The target is a HIT domain-containing protein from the Microgenomates group, and the chain shown may be one domain of a longer protein. The HIT family takes its name from a histidine triad motif.

Target sequence: MVKDCIFCQEIEDIKHNKIDPFFVTELKTGYVSLGHNQYYRGYCLFISKIHASELHKLDSEFKKQFLIEMALVGEVIHTSFQPKKINIELLGNSHPHLHWHIIPRYKHDILPKIPVWNNSEFLKNKKRPSESQLNSLKKVLLYGFDTILKG

The site is mostly helical, running over Glu75 to Phe81 and Ser132 to Lys150, with Arg41, Gln82, Ser130 and Gly151 contributing from loops. It mixes greasy and aromatic side chains (Val76, Phe81, Val140, Tyr143, Ile148) with charged ones (Arg41, Glu75, Lys139). The binder is a 78-residue minibinder.

Starting binder sequence: MTREELLKELKEIKDELEELLAKYPNDDDLEALVAQATFVINLNKRGKISKKQLEKHVKELRKKLKEAKEKVKKEEKQ

In silico complex, binder last:
């Protein structure tokens, strides 16, 4: 575990069964968590199990599966929430531990054609879900993952 | 039941859940059930669910609809 990495800490918390209300499910290469800002409803992170700063630093087999599972997470979110489009972004300038932002974009969103990170409403007016809303989002996503993986 | 009959039943289940949600628009559990029914419909449209899987989900969602109706009836009596 890297001590100053928030994602390594989140992973350790999950492994030790600490309650994480945003945690959704574990896949082979990473963890699916809901974003703390649900301005874009269904926004999730897919966080690599491996602390690495770049895709090319990953073992080849892990990297292949990580990319496949990222696409799977996008499919579950798209099927669950029926957005107009999914934005999938690998950034990491502030937190280099590999994590995908998987962000649904809706027809009636404010400024629907600009990049997510240029939308001041998203950045300034955070929409933290209530406990009930969070539980509902998790139920929807877990149903979707269960259906696709067990099929 | 045929795939077409199962899909028809699933759409009817979704319609009934949407009617309940319209009466109780802040009920997160009803919202989740509508989303779950929609998920299975979309998976079927994309050819990504077997008839056996579709039948299992339809039966489960029918049960959840019945439970949701009973919960609403109890709350209205209070």
């Amino acid at each position: 575990m890297v001590k100053d990495c928030i994602f390594c800490q989140e992973i350790e918390d999950i492994k030790h069964n600490k309650i994480d209300p945003f945690f959704v499910t574990e896949l082979k290469t990473g963890y699916v968590s809901l974003g703390h800002n649900q301005y874009y409803r269904g926004y999730c992170l897919f966080i690599s199990k491996i602390h690495a700063s770049e895709l090319h630093k990953l073992d080849s087999e892990f990297k292949k599966q990580f990319l496949i599972e990222m696409a799977l997470v996008g499919e579950v979110i798209h099927t669950s929430f029926q957005p107009k489009k999914i934005n999938i972004e690998l950034l990491g300038n502030s937190h280099p531990h590999l994590h995908w932002h998987i962000i649904p974009r809706y027809k009636h969103d404010i400024l629907p054609k600009i990049p997510v990170w240029n939308n001041s409403e998203f950045l300034k007016n955070k929409k933290r879900p209530s406990e009930s809303q969070l539980n509902s989002l998790k139920k929807v996503l877990l149903y979707g993952f269960d259906t696709i993986l067990k099929g | 039941m045929t795939r077409e009959e199962l899909l028809k039943e699933l759409k009817e289940i979704k319609d009934e859940l949407e009617e309940l949600l319209a009466k109780y628009p802040n009920d997160d559990d009803l919202e989740a059930l509508v989303a779950q029914a929609t998920f299975v419909i979309n998976l079927n449209k994309r050819g990504k669910i077997s008839k056996k899987q579709l039948e299992k989900h339809v039966k489960e969602l029918r049960k959840k609809l019945k439970e949701a109706k009973e919960k609403v009836k109890k709350e209205e009596k209070q």

Its second helix supplies most of the contacts. Binder Phe39 and Leu43 cover the greasy patch around target Thr147 and Ile148, Asp28 hydrogen-bonds near target Ser132, and Arg46 and Lys48 pair with target Glu75. Helix 3 adds Gln53 and His57. Every structure and every verdict below is a computed prediction; nothing here has been measured in a laboratory.

The first candidate carries two swaps on helix 2, A35H and Q36M. In the starting design, Ala35 rests on target Val140 and Gln36 on target Tyr143. The pair is computed to be favorable, and this candidate becomes the incumbent. His35 now hydrogen-bonds to target Arg41 and to the backbone of Ser80 while touching Phe81 and Val140; Met36 reaches both Lys139 and Tyr143. Larger side chains probably cover more of the target here, though the two swaps can't be separated.

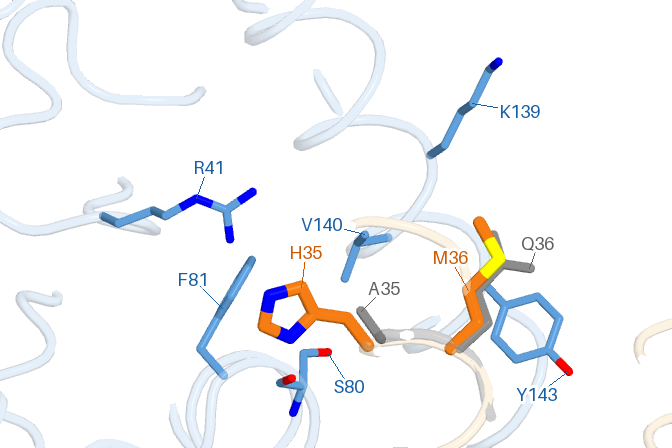
Close-up of A35H and Q36M, with the old side chains in gray, the new ones in orange and target residues including Arg41, Phe81, Val140 and Tyr143 in blue. Only one of the repeated predictions is pictured each time, with dashes for its possible hydrogen bonds; the text goes by what most predictions agree on, which may be fewer bonds.

The next candidate combines M36P with E60V. Met36 lies against target Lys139 and Tyr143, while Glu60, on helix 3, only grazes Tyr143. In silico the candidate underperforms by a wide margin, so the incumbent stays. The model finds no dependable placement for either new residue. Proline tends to disrupt a helix, which is a likely cause, but E60V came along too.

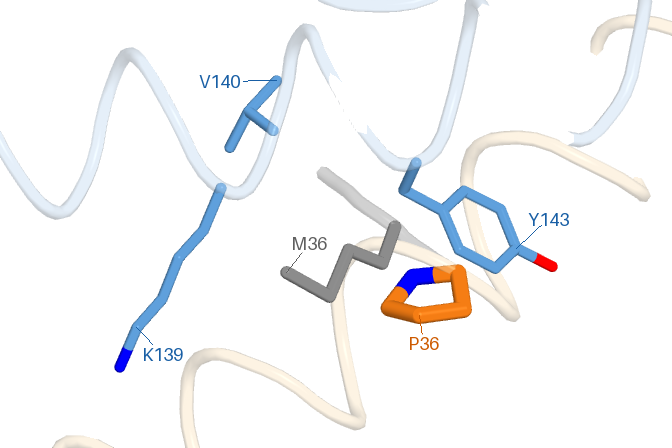
Close-up of M36P, with target Lys139, Val140 and Tyr143.

Three swaps come together now: D29R, K48H and I49R. Asp29 forms a salt bridge with target Lys139, Lys48 forms one with target Glu75, and Ile49 has only a marginal contact with Thr147. The candidate scores level with the incumbent, which is kept. Both salt bridges vanish, and binder His57 loses its contacts with Tyr143, yet Arg49 gains Gly151. Perhaps gains and losses cancel; the contacts alone don't settle it.

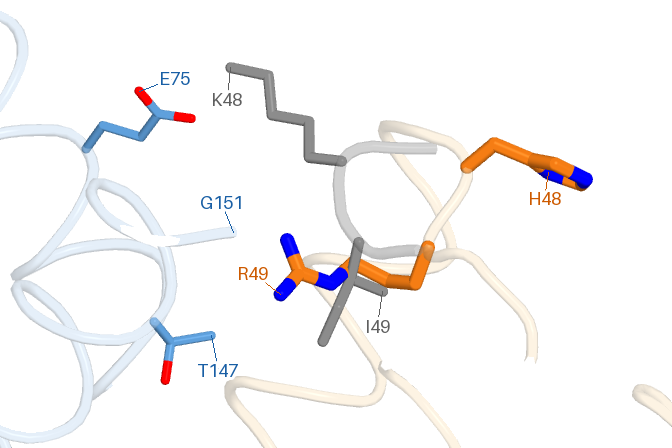
Close-up of I49R and K48H, with target Glu75, Thr147 and Gly151.

A single swap follows, D28S, near the start of helix 2. Asp28 hydrogen-bonds to target Ser132, touches Ser132 and Gln133, and also bonds to Ser136 through its own backbone. The modelled interaction gets weaker, and the incumbent stands. Ser28 has no reliably predicted position. Serine is shorter and uncharged, so it may be a poor substitute for aspartate among these polar target groups.

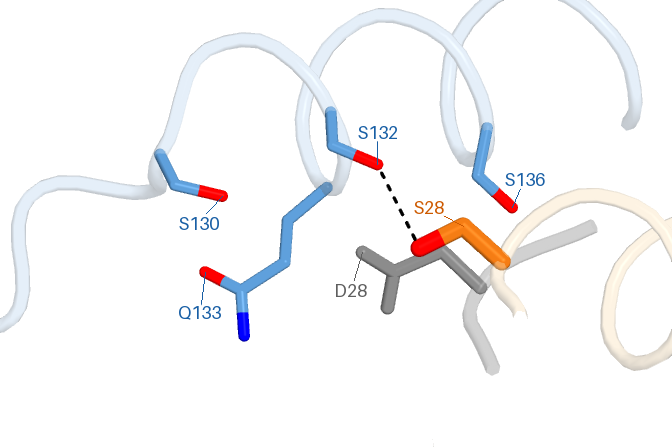
Close-up of D28S, with target Ser130, Ser132, Gln133 and Ser136.

K48R is also tested alone. Lys48, in the loop between helices 2 and 3, holds a salt bridge with target Glu75. This candidate outperforms the incumbent in silico and replaces it. Arg48 keeps the salt bridge and adds a contact with Ile148. The likely benefit is that arginine preserves the positive charge while offering a larger side chain.

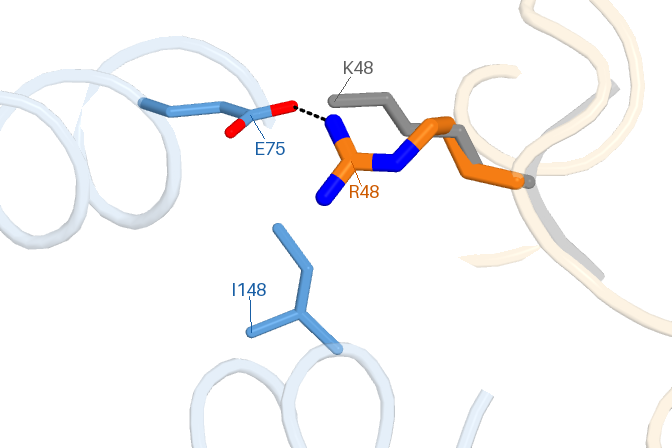
Close-up of K48R, with target Glu75 and Ile148.

Here V40A is paired with E60Y. Val40 sits against target Tyr143, the same residue that Glu60 just brushes. The pair is predicted to bind more weakly, and the incumbent remains. Ala40 now scarcely meets Tyr143, whereas Tyr60 does rest on it. Elsewhere, Arg48 loses Ile148 and His57 loses a hydrogen bond to Thr147, while Phe39 gains contacts. With changes in both directions, the cause stays open.

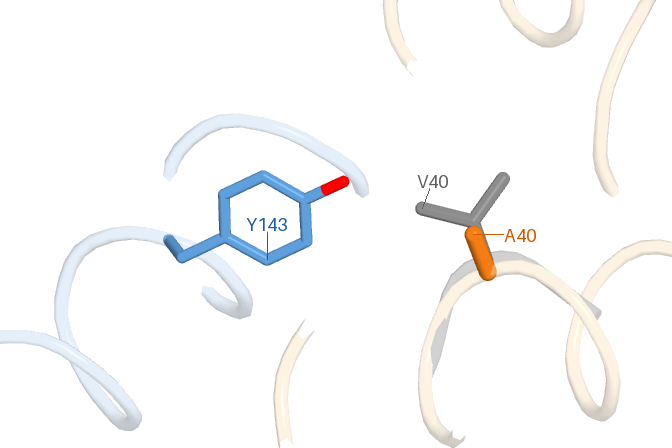
Close-up of V40A, with target Tyr143.

The following candidate has three swaps: H35Q, I49V and L61I. His35 bonds to target Arg41 and the Ser80 backbone and touches Phe81 and Val140; Ile49 and Leu61 make only slight contact, with Thr147 and Tyr143 respectively. It scores far below the incumbent, which is retained. Gln35 keeps Arg41, Phe81 and Val140 but loses the bond to Ser80. That lost bond may matter, but such a modest change in contacts doesn't readily explain so large a drop.

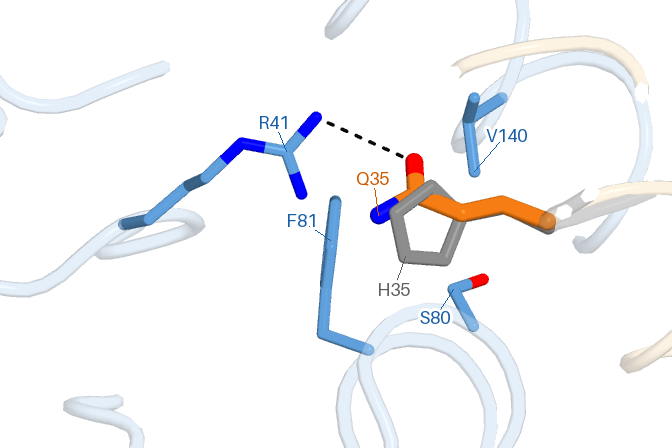
Close-up of H35Q, with target Arg41, Ser80, Phe81 and Val140.

Another triple brings D29A, E31F and I49F. Asp29 and Glu31 form salt bridges with target Lys139 and Arg41, and Ile49 barely reaches Thr147. The candidate is computed to be favorable and takes over as incumbent. Ala29 has little left to touch, but Phe31 lies on Arg41 and Phe81, and Phe49 covers Thr147 and Gly151. Added aromatic surface plausibly outweighs the two lost charge pairs, although no swap can be credited alone.

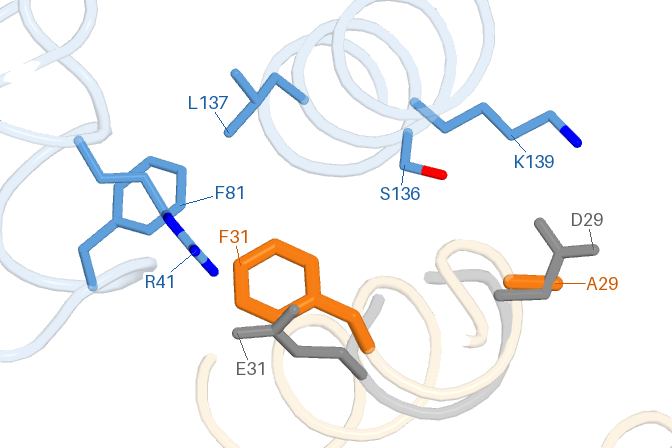
Close-up of E31F and D29A, with target Arg41, Phe81, Ser136, Leu137 and Lys139.

On helix 3, L61F is tried by itself. Leu61 makes only a faint contact with target Tyr143. The modelled interaction gets stronger, so this becomes the incumbent. Phe61 settles properly against Tyr143, and binder Phe39 regains Ile148, though His57 gives up Thr147. A larger, aromatic side chain probably suits the tyrosine better.

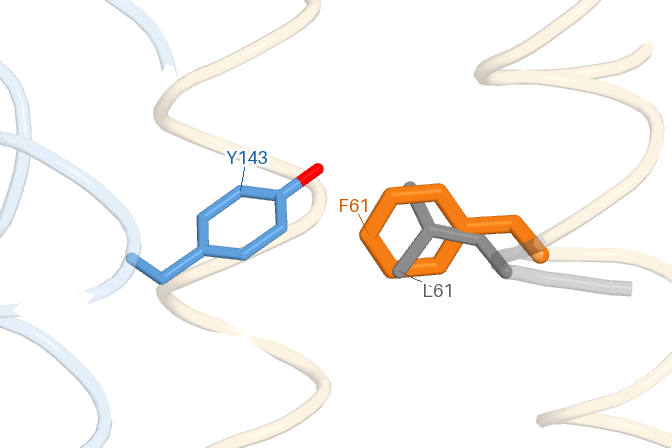
Close-up of L61F, with target Tyr143.

Two aromatic swaps on neighbouring positions come next, H35W and M36F. His35 bonds to the target's Ser80 backbone and touches Phe81 and Val140, while Met36 lies on Lys139 and Tyr143. The candidate is predicted to bind much more weakly, and the incumbent holds. Neither new side chain can be placed with confidence. Bulk may be the problem, since both replacements are large and rigid, but the pair can't be split.

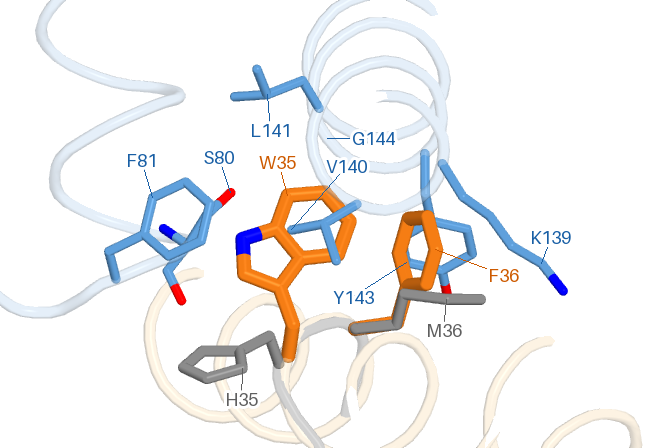
Close-up of H35W and M36F, the variant laid onto the earlier design's pose, with target Phe81, Lys139, Val140 and Tyr143 among the residues drawn.

D28A, H35F and L43F are combined in one candidate. Asp28 hydrogen-bonds around target Ser132, Gln133 and Ser136, His35 bonds to the Ser80 backbone, and Leu43 covers Thr147 and Ile148. Computed to be strongly unfavorable, it leaves the incumbent in place. Ala28 keeps only a contact with Ser132; Phe35 gains Arg41 but loses the hydrogen bond; Phe43 touches the same residues as before. The lost polar contacts are a reasonable suspect, though not an isolated one.

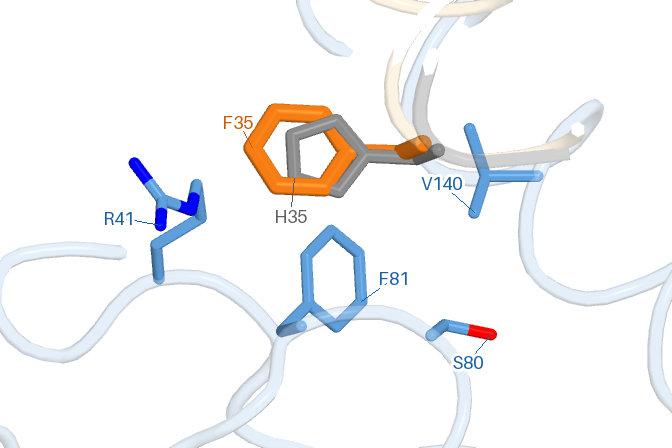
Close-up of H35F, with target Arg41, Ser80, Phe81 and Val140.

Now A29E is joined by H35A. Ala29 hardly meets target Ser136, and His35 makes its usual bond to Ser80 and contacts with Phe81 and Val140. The result is on a par with the incumbent, which is kept. Glu29 only skims Ser136 and Lys139, and Ala35 retains Val140 alone. The contacts don't show why losing the histidine costs nothing here; a compensating effect from Glu29 can't be excluded.

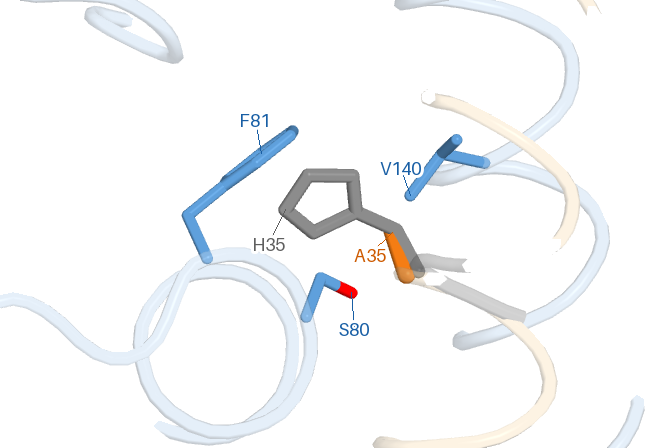
Close-up of H35A, with target Ser80, Phe81 and Val140.

Q53N shortens one side chain at the start of helix 3. Gln53 rests on target Gly151. The candidate scores below the incumbent, which stays. Asn53 makes only weak contact with Lys150 and Gly151, and His57 loses its hydrogen bond to the Gly151 backbone. Asparagine has the same amide group on a shorter chain, so reach is the probable difference.

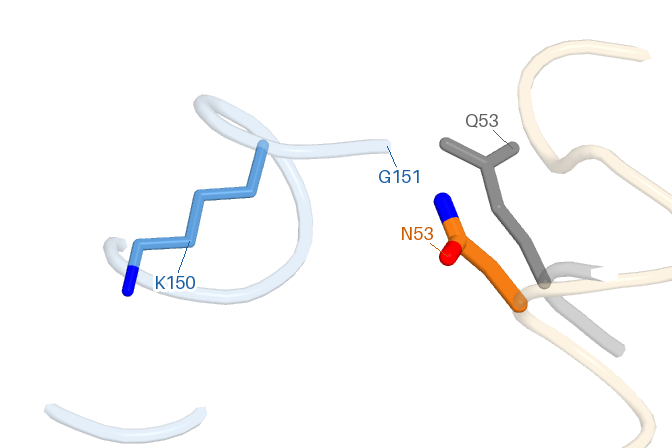
Close-up of Q53N, with target Lys150 and Gly151.

V40A returns, this time with K56R. Val40 touches target Tyr143, while Lys56 has no steady target contact. The pair outperforms the incumbent in silico and succeeds it. Ala40 still touches Tyr143, and Arg56 hydrogen-bonds to the Gly151 backbone. That new bond may help, but the swaps were not tested separately.

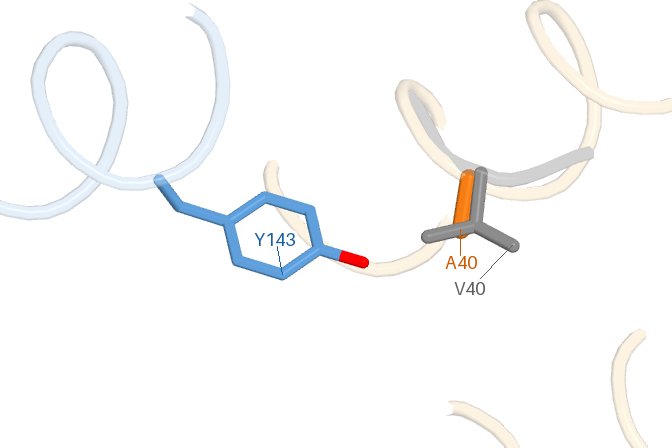
Close-up of V40A, with target Tyr143.

L43M exchanges one greasy side chain for another. Leu43 lies on target Thr147 and Ile148. The score is essentially unchanged, and the incumbent stays. Met43 touches the same two residues, while Phe39 loses Ile148. Similar size and greasiness probably make the two interchangeable.

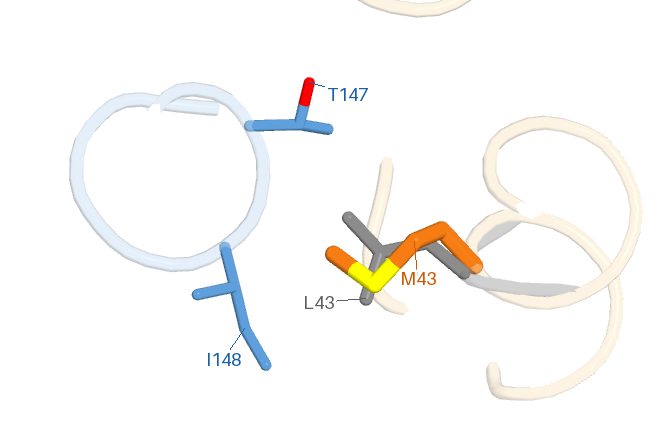
Close-up of L43M, with target Thr147 and Ile148.

E60Y reappears, now beside K73A. Neither Glu60 nor Lys73 has a steady contact with the target. The candidate matches the incumbent without displacing it. Tyr60 and Ala73 touch nothing steadily either, which fits the flat result.

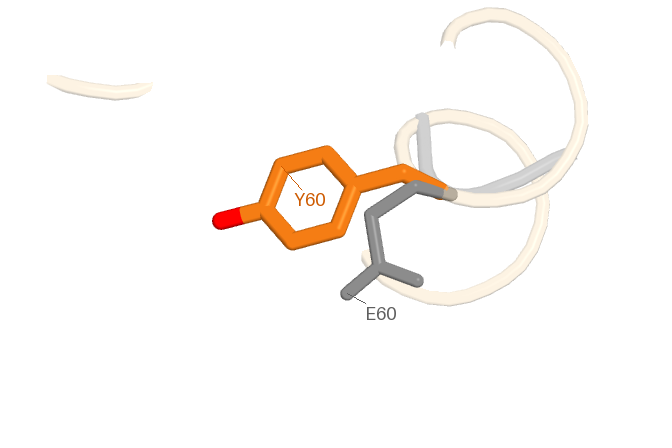
Close-up of E60Y, with no target residue close enough to be drawn.

The overall best is therefore the candidate that brought in V40A and K56R, and it is predicted to bind far more tightly than the starting design.

Final binder sequence: MTREELLKELKEIKDELEELLAKYPNDDALFALVHMATFAINLNKRGRFSKKQLERHVKEFRKKLKEAKEKVKKEEKQ

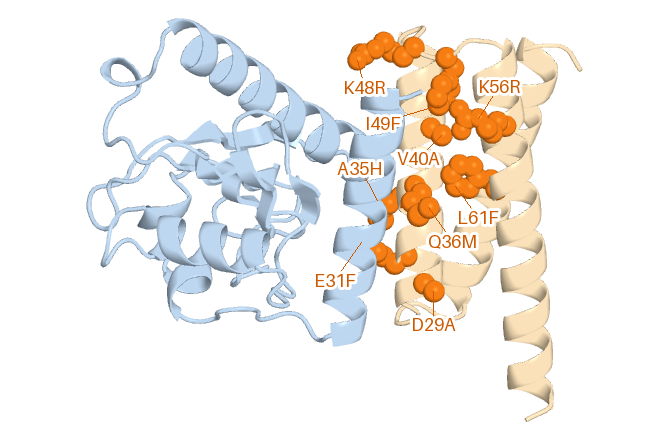
The whole final complex, with the target in pale blue, the binder in pale orange and the side chains that differ from the start as orange spheres.

What does this target want from a binder? The predictions favor a greasy centre on helix 2, where Phe39 and Leu43 cover target Thr147 and Ile148; methionine serves equally well at 43. Around target Tyr143, they favor phenylalanine at 61, supported by His57. Position 40 tolerates alanine, at least alongside Arg56. At the edges, polar groups matter: aspartate at 28 for the Ser132 to Ser136 stretch, arginine at 48 for Glu75, where Arg46 also pairs, and glutamine at 53 for reach to Gly151.

Other lessons carry more doubt. Phenylalanine at 31 and 49 arrived together with D29A, so their shares are unknown, and the salt bridge from Asp29 seems dispensable. Methionine at 36 sits in the best design, while proline and phenylalanine there appeared only in candidates that fell sharply. Histidine at 35 also belongs to the best design, yet alanine matched it in one pairing, whereas glutamine, tryptophan and phenylalanine appeared only in much weaker combinations. The predictions advise against proline within helix 2, losing the aspartate at 28, or shortening residue 53, and they give little reason to spend effort on position 60.